Substitutions in a nanobody against the toxin RelE

The target is the bacterial addiction module toxin RelE: MSDLVEVCVGKTFRVFMTKGVAKRFDKTDAKERARCRAWMMRFAEDGHELLDDTKLKNEGHFSTGDKAGTKVAVWAFKAWQLRVYGGVVPGNIFVCTEIDDSKKQNSADRDLLKAAAKKLAPYL

The starting nanobody, numbered sequentially rather than by an antibody scheme: EVQVVESGGGLVQPGGSLRLSCAASGFSLSIRPTSVGWYRQAPGNQHERVAIISYAGRTYYPDSVKGRFTISRDNAKNTGYLQMNSLKSEDTAVYYCATYILGPGGSFIKYWGQGTQVTVSS

All structures and outcomes here are model predictions, and none has been tested experimentally.

Step 1 changes the binder's serine 107 to threonine and phenylalanine 108 to leucine, both in CDR3. Under this variant, interaction with the target is predicted to be disfavoured. In the starting design, Ser107 hydrogen-bonds to target His61, and Phe108 rests against target Phe13, His48, Trp75 and Val88. The variant cannot be placed reliably, so its contacts are unknown and neither substitution can be singled out. The starting design remains the baseline.

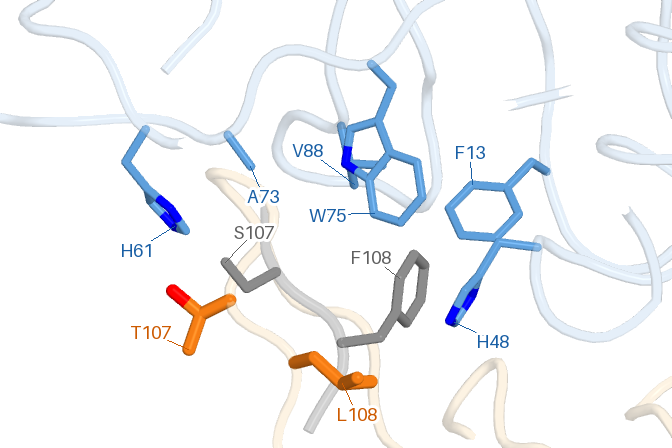
Serine 107 to threonine and phenylalanine 108 to leucine, with old side chains gray, new ones orange, and target residues including Phe13, His48, His61 and Trp75 blue. The close-ups each come from a single predicted structure, whose polar contacts are dashed; the text goes by what most predictions agree on, which may be fewer bonds.

Step 2 changes isoleucine 52 to phenylalanine in CDR2 and tyrosine 100 to arginine in CDR3. Predicted affinity stands below that of the baseline. Ile52 lies against target Glu49 and Leu50, and Tyr100 against target His48 and Glu49. Arginine might seem a natural partner for that glutamate, but no dependable binding mode emerges to show what either new side chain does. Both are dropped.

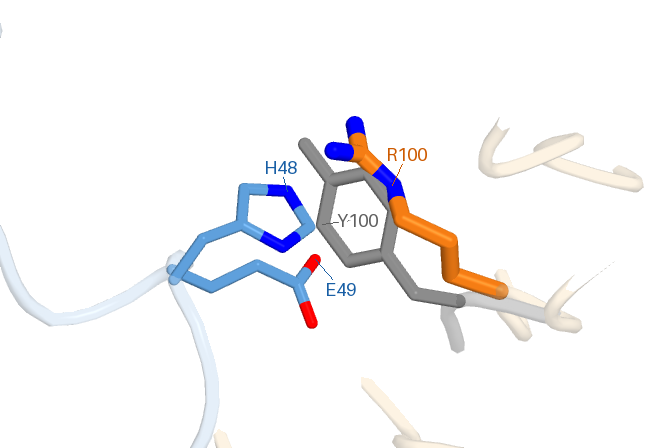
Tyrosine 100 to arginine, beside target His48 and Glu49.

Step 3 changes tyrosine 100 to tryptophan and phenylalanine 108 to isoleucine. Next to the baseline, this variant is expected to bind worse. Both original CDR3 rings touch target His48; one now grows, and the other gives way to a branched aliphatic group. The modelled complex is too uncertain to tell which matters, and the baseline stays.

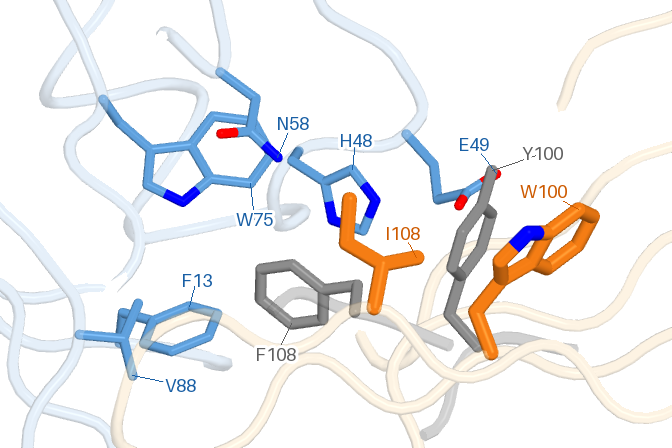
Tyrosine 100 to tryptophan and phenylalanine 108 to isoleucine, near target Phe13, His48, Glu49, Trp75 and Val88.

Step 4 changes tyrosine 100 to serine. Interaction with the target is predicted to be strongly favoured. The ring's packing against target His48 and Glu49 is replaced by a hydrogen bond to Glu49. In CDR1, Arg32 gains a hydrogen bond to the backbone of target Lys11 and Thr34 meets target Thr12, although framework Arg49 loses its salt bridge with target Glu49. Removing bulk may let the binder settle more comfortably. This variant becomes the baseline.

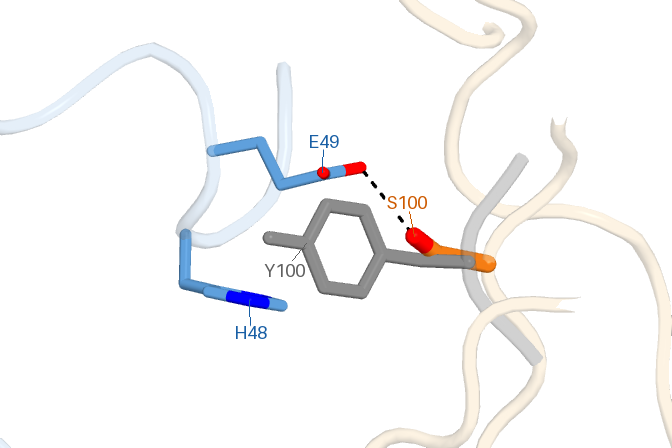
Tyrosine 100 to serine, beside target His48 and Glu49.

Step 5 changes serine 54 to asparagine in CDR2. Computed affinity stands far below that of the baseline. Serine both hydrogen-bonds to target Asp46 and fits closely against it, whereas asparagine keeps only the bond. Binder Thr34 and Ala56 also part from target Thr12 and Glu45 respectively, and binder Lys110 loses its salt bridge with target Glu49. The larger amide probably holds the surfaces apart, and Ser54 stays.

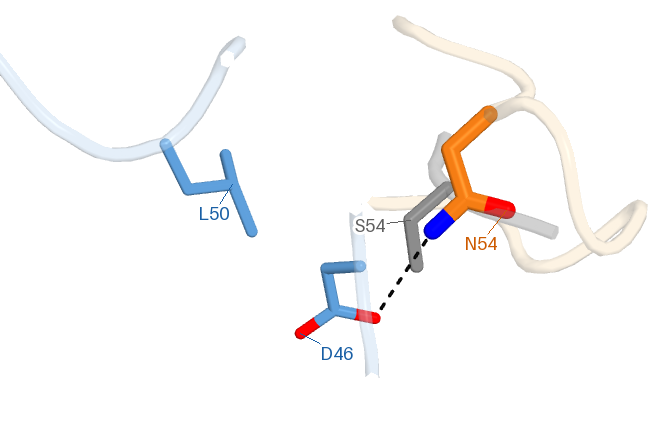
Serine 54 to asparagine, with target Asp46 and Leu50.

Step 6 changes proline 33 to glycine in CDR1. Compared with the baseline, the variant is modelled to bind better. Proline has no persistent target contact, and glycine only grazes target Thr12 and Asn92. Its neighbour Arg32, however, now lies against Thr12 and makes a backbone hydrogen bond to Asn92, giving up its bond to target Lys11. Binder Thr34 leaves target Thr12, and Ser100 loses its bond to target Glu49. A more flexible loop may help by repositioning Arg32. Gly33 is carried forward.

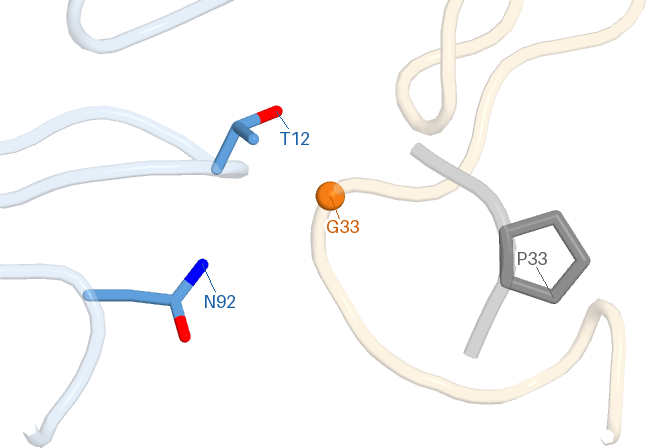
Proline 33 to glycine near target Thr12 and Asn92, with the old binder laid onto the new pose.

Step 7 changes leucine 102 to glycine in CDR3. Under this variant, binding is expected to be disfavoured. Leucine makes hydrophobic contact with target Val88, which glycine has no side chain to replace. Binder Ser107 also loses its hydrogen bond to target His61. Ser100 regains its bond to target Glu49, apparently without making up for these losses. Leu102 is retained.

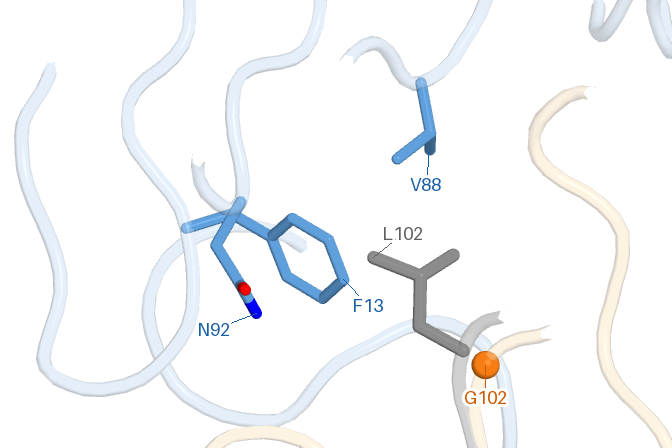
Leucine 102 to glycine, with target Phe13, Val88 and Asn92.

Step 8 changes serine 35 to valine in CDR1. Predicted affinity stands about level with that of the baseline. A hydrogen bond to target Glu49 becomes a packing contact with the same residue, while binder Ile52 picks up target Leu50 and binder Ser100 bonds to the glutamate. Gains and losses seem to cancel, and the baseline keeps Ser35.

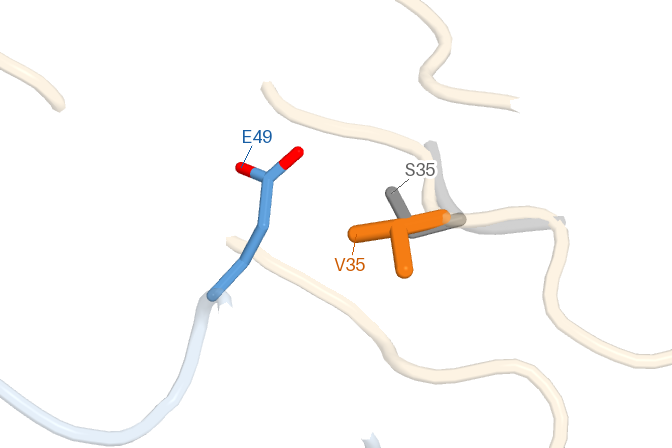
Serine 35 to valine, beside target Glu49.

Step 9 changes serine 100 to tyrosine, now with Gly33 present. Next to the baseline, this variant is predicted to bind far worse. Serine only brushes target His48 and Glu49, whereas tyrosine presses against both. Since the baseline serine has no hydrogen bond to lose here, the ring's bulk is the likelier problem, despite the extra contact it makes. Ser100 stays.

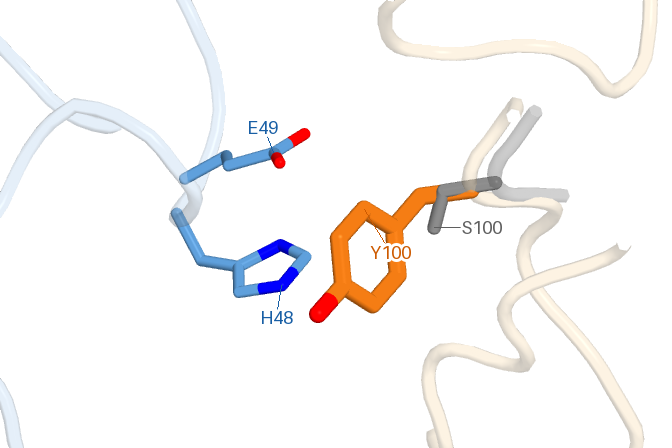
Serine 100 to tyrosine, with target His48 and Glu49.

Step 10 changes arginine 32 to lysine in CDR1 and arginine 58 to phenylalanine in CDR2. The modelled interaction is strongly disfavoured. Arg32 hydrogen-bonds to the backbone of target Thr12 and Gly91 and lies along target Thr12 and Asn92, but lysine keeps only the Thr12 packing. Phe58 still touches target Asp46 and Leu50, without arginine's salt bridge to Asp46. Among other shifts, binder Ser35 loses its bond to target Glu49 and Phe108 leaves target Val88. Either substitution could be responsible, and neither is kept.

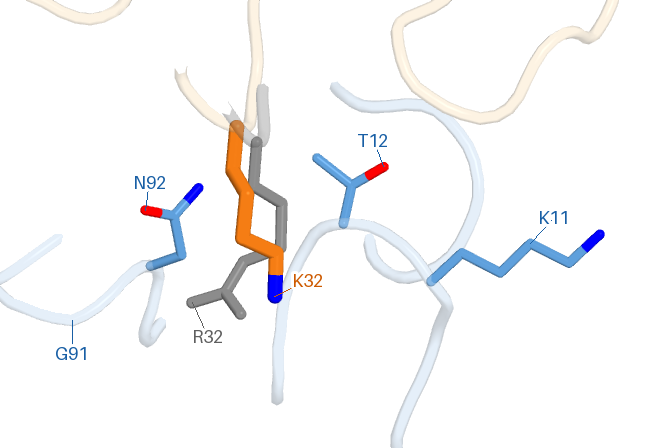
Arginine 32 to lysine, with target Lys11, Thr12, Gly91 and Asn92.

Step 11 changes alanine 56 to valine in CDR2. Expected affinity falls below that of the baseline. Alanine fits against target Lys11 and Glu45, while valine touches only Lys11. Nearby, binder Ser54 loses its hydrogen bond to target Asp46; farther off, Arg32 loses its backbone bond to target Asn92 and the polar contacts around target Glu49 rearrange. The branched side chain may be too wide for this spot, and Ala56 remains.

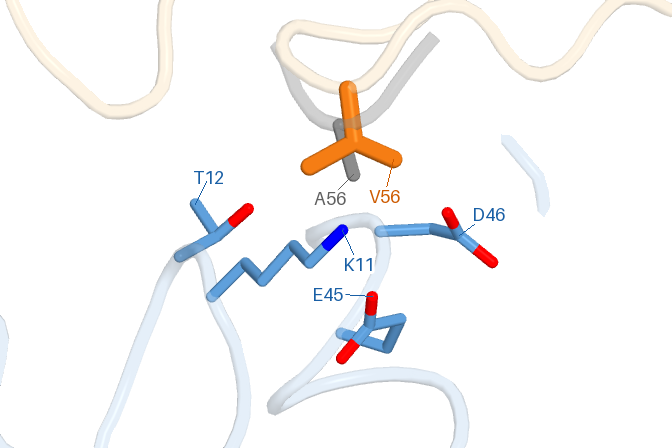
Alanine 56 to valine, with target Lys11, Thr12, Glu45 and Asp46.

Step 12 changes arginine 58 to asparagine and serine 100 to glycine. Against the baseline, the variant is computed to bind better. Asn58 replaces the salt bridge to target Asp46 with a hydrogen bond and still sits against it, while Gly100 makes no lasting contact. Binder Leu102 now reaches target Phe13 and Phe43, and Ile52 meets target Leu50. In exchange, binder Phe108 leaves Phe13, and hydrogen bonds to target Asn92 and His61 disappear. Better burial of Leu102 may explain the gain, though neither substitution can be credited alone. Both enter the baseline.

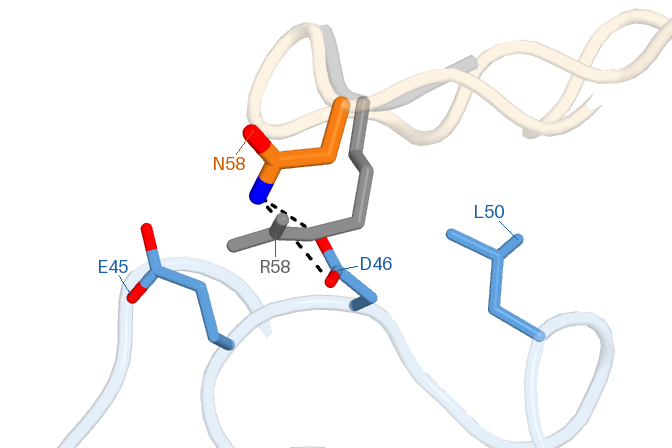
Arginine 58 to asparagine, with target Glu45, Asp46 and Leu50.

Step 13 changes glycine 105 to threonine in CDR3. Interaction is predicted to be heavily disfavoured. Glycine forms backbone-to-backbone hydrogen bonds with target Ala73 and Val88, both in strands. Threonine holds no stable contact, the binder shifts, and its Ile52 and Pro104 come away from target Leu50 and Val89 respectively. A branched side chain probably prevents the close approach that backbone pairing needs. Gly105 stays.

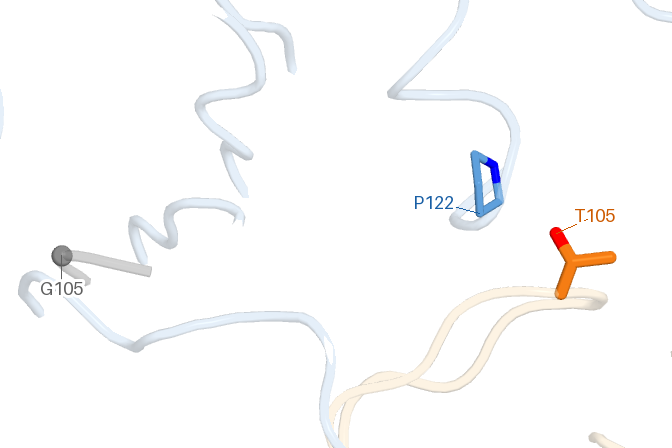
Glycine 105 to threonine with target Pro122, the old binder laid onto the new pose.

Step 14 changes serine 54 to arginine in CDR2 and glycine 106 to alanine in CDR3. Modelled affinity stands far below that of the baseline. Ser54 bonds to target Asp46, and Gly106 skims target His61, Ala73, Trp75 and Val88. Crowding at either site is plausible, but the variant yields no trustworthy structure in which to check. Both substitutions are discarded.

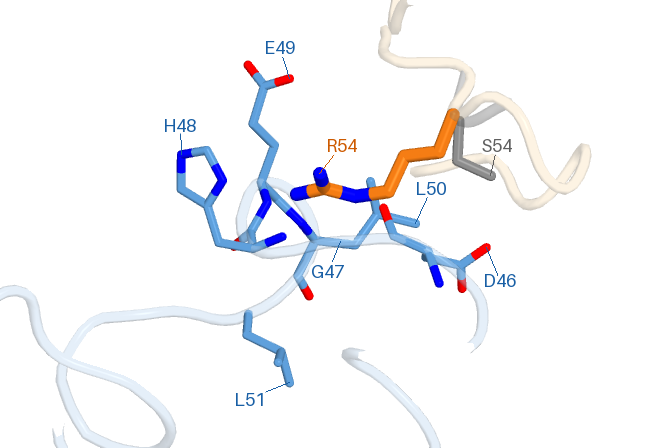
Serine 54 to arginine beside target Asp46 through Leu51, with the variant laid onto the earlier design's pose.

Step 15 changes glycine 105 to proline and glycine 106 to arginine. Next to the baseline, this variant is expected to bind worse. Pro105 keeps the backbone bond with target Ala73 but loses that with target Val88, consistent with proline lacking an amide hydrogen. Arg106 adds a backbone bond to target His61, Ser107 bonds to target Trp75, and Pro104 meets Val88. These additions apparently fall short, though the substitutions cannot be judged separately. Both glycines remain.

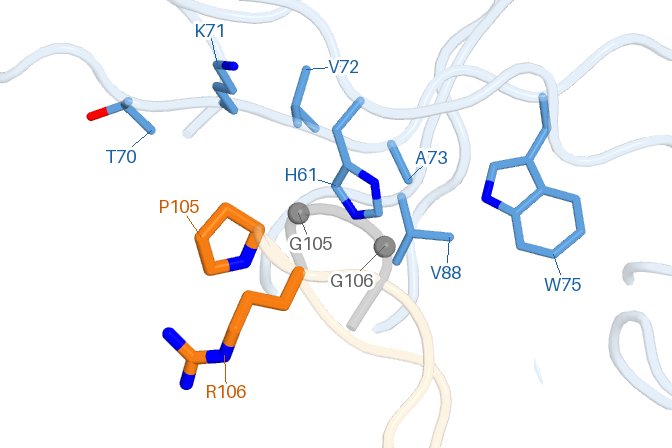
Glycine 105 to proline and glycine 106 to arginine, near target His61, Ala73, Trp75 and Val88.

Step 16 changes arginine 32 to tyrosine. Under this variant, the computed interaction is strongly disfavoured. Arginine spans Thr12 and Asn92 in separate target loops, whereas tyrosine touches only Asn92. Arginine's reach and guanidinium group may suit this polar site, although the contact change is modest for so large an effect. Arg32 is retained.

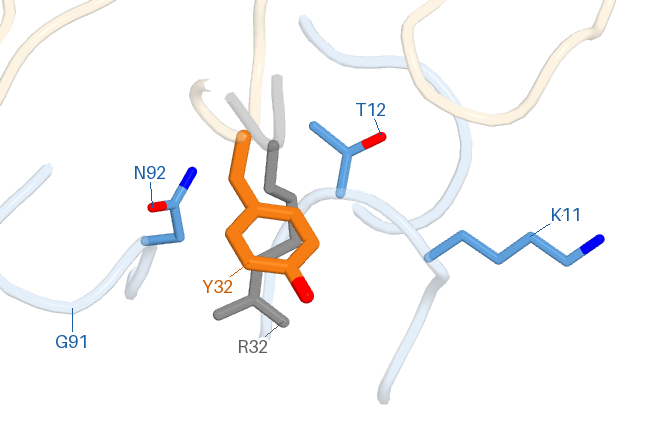
Arginine 32 to tyrosine, with target Lys11, Thr12, Gly91 and Asn92.

Step 17 changes serine 54 to methionine. Predicted affinity lies far below that of the baseline. Methionine rests on target Asp46 and Leu50 but cannot supply serine's hydrogen bond to the aspartate. Binder Ile52 and Ala56 lose target Leu50 and Glu45 respectively, and framework Arg49 loses its bond to the backbone of target Glu49, although Gly106 gains one to target Trp75. As with asparagine, extra size seems to unseat CDR2. Ser54 stays.

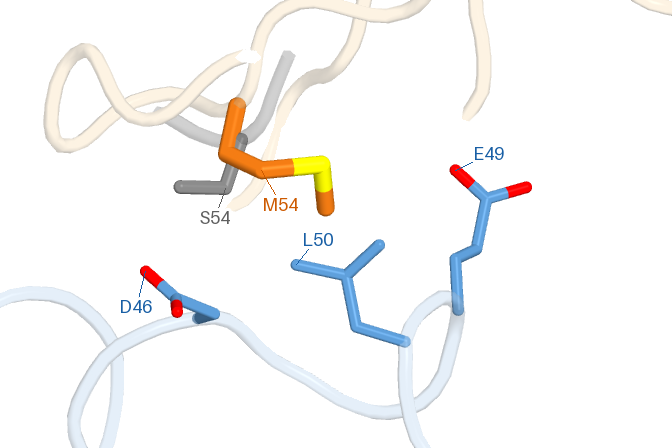
Serine 54 to methionine, with target Asp46, Glu49 and Leu50.

Step 18 changes leucine 102 to valine. Relative to the baseline, the variant is modelled to bind worse. Leucine nestles among target Phe13, Phe43, His48, Trp75 and Val88, of which valine reaches only Phe13 and Val88. Binder Pro104 leaves target Val89 and Pro90, and Gly105 loses its backbone bond with Val88, while hydrogen bonds to target Lys11 and His61 return. Valine appears too short for this pocket, and Leu102 is kept.

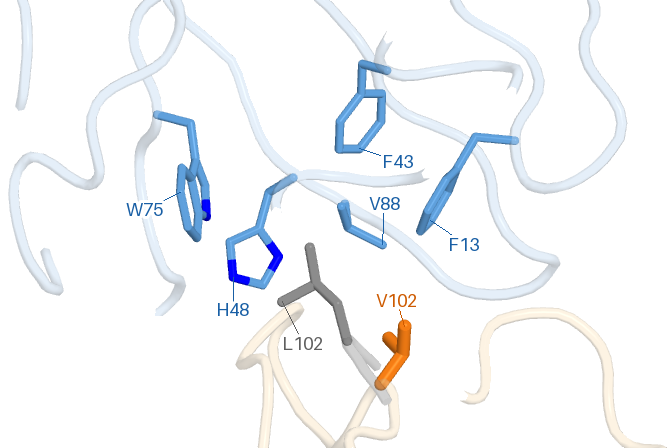
Leucine 102 to valine, with target Phe13, Phe43, His48, Trp75 and Val88.

The best design overall comes from step 12 and is predicted to bind far better than the start, with a confidently modelled interface. It carries proline 33 to glycine, arginine 58 to asparagine and tyrosine 100 to glycine: EVQVVESGGGLVQPGGSLRLSCAASGFSLSIRGTSVGWYRQAPGNQHERVAIISYAGNTYYPDSVKGRFTISRDNAKNTGYLQMNSLKSEDTAVYYCATGILGPGGSFIKYWGQGTQVTVSS

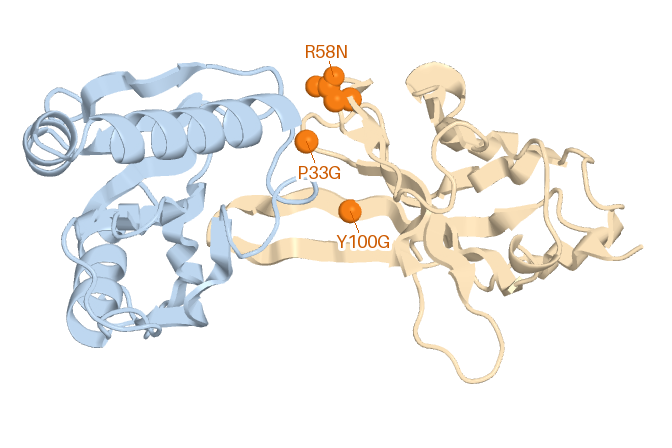
The whole final complex, with the target pale blue, the binder pale orange, and side chains that differ from the start as orange spheres.

The predictions favour a binder whose CDR3 fills the largely hydrophobic pocket around target Phe13, Phe43, Trp75 and Val88 with a leucine at 102, and pairs its backbone with target Ala73 and Val88 through a glycine at 105. Alongside, binder Pro104 covers target Val89 and Pro90, and Phe108 covers target His48 and Glu49. Binder position 100 does best when small, as serine or, together with Asn58, as glycine.

Against the acidic target residues Glu45 and Asp46, the predictions favour compact, neutral CDR2 side chains: alanine at 56, and hydrogen-bonding serine at 54 and asparagine at 58. In CDR1 they favour arginine at 32, next to a flexible glycine at 33, to span target Thr12 and Asn92. Target Glu49 is surrounded by binder Ser35, Arg49, Ile52 and Lys110, with valine also tolerated at 35.

The changes to avoid in the binder, on these predictions, are enlarging positions 54, 56, 100 or 105, shortening Leu102, and replacing Arg32. Fit appears to matter more than added charge or added contact, since every gain comes with smaller side chains and new contacts elsewhere in the binder.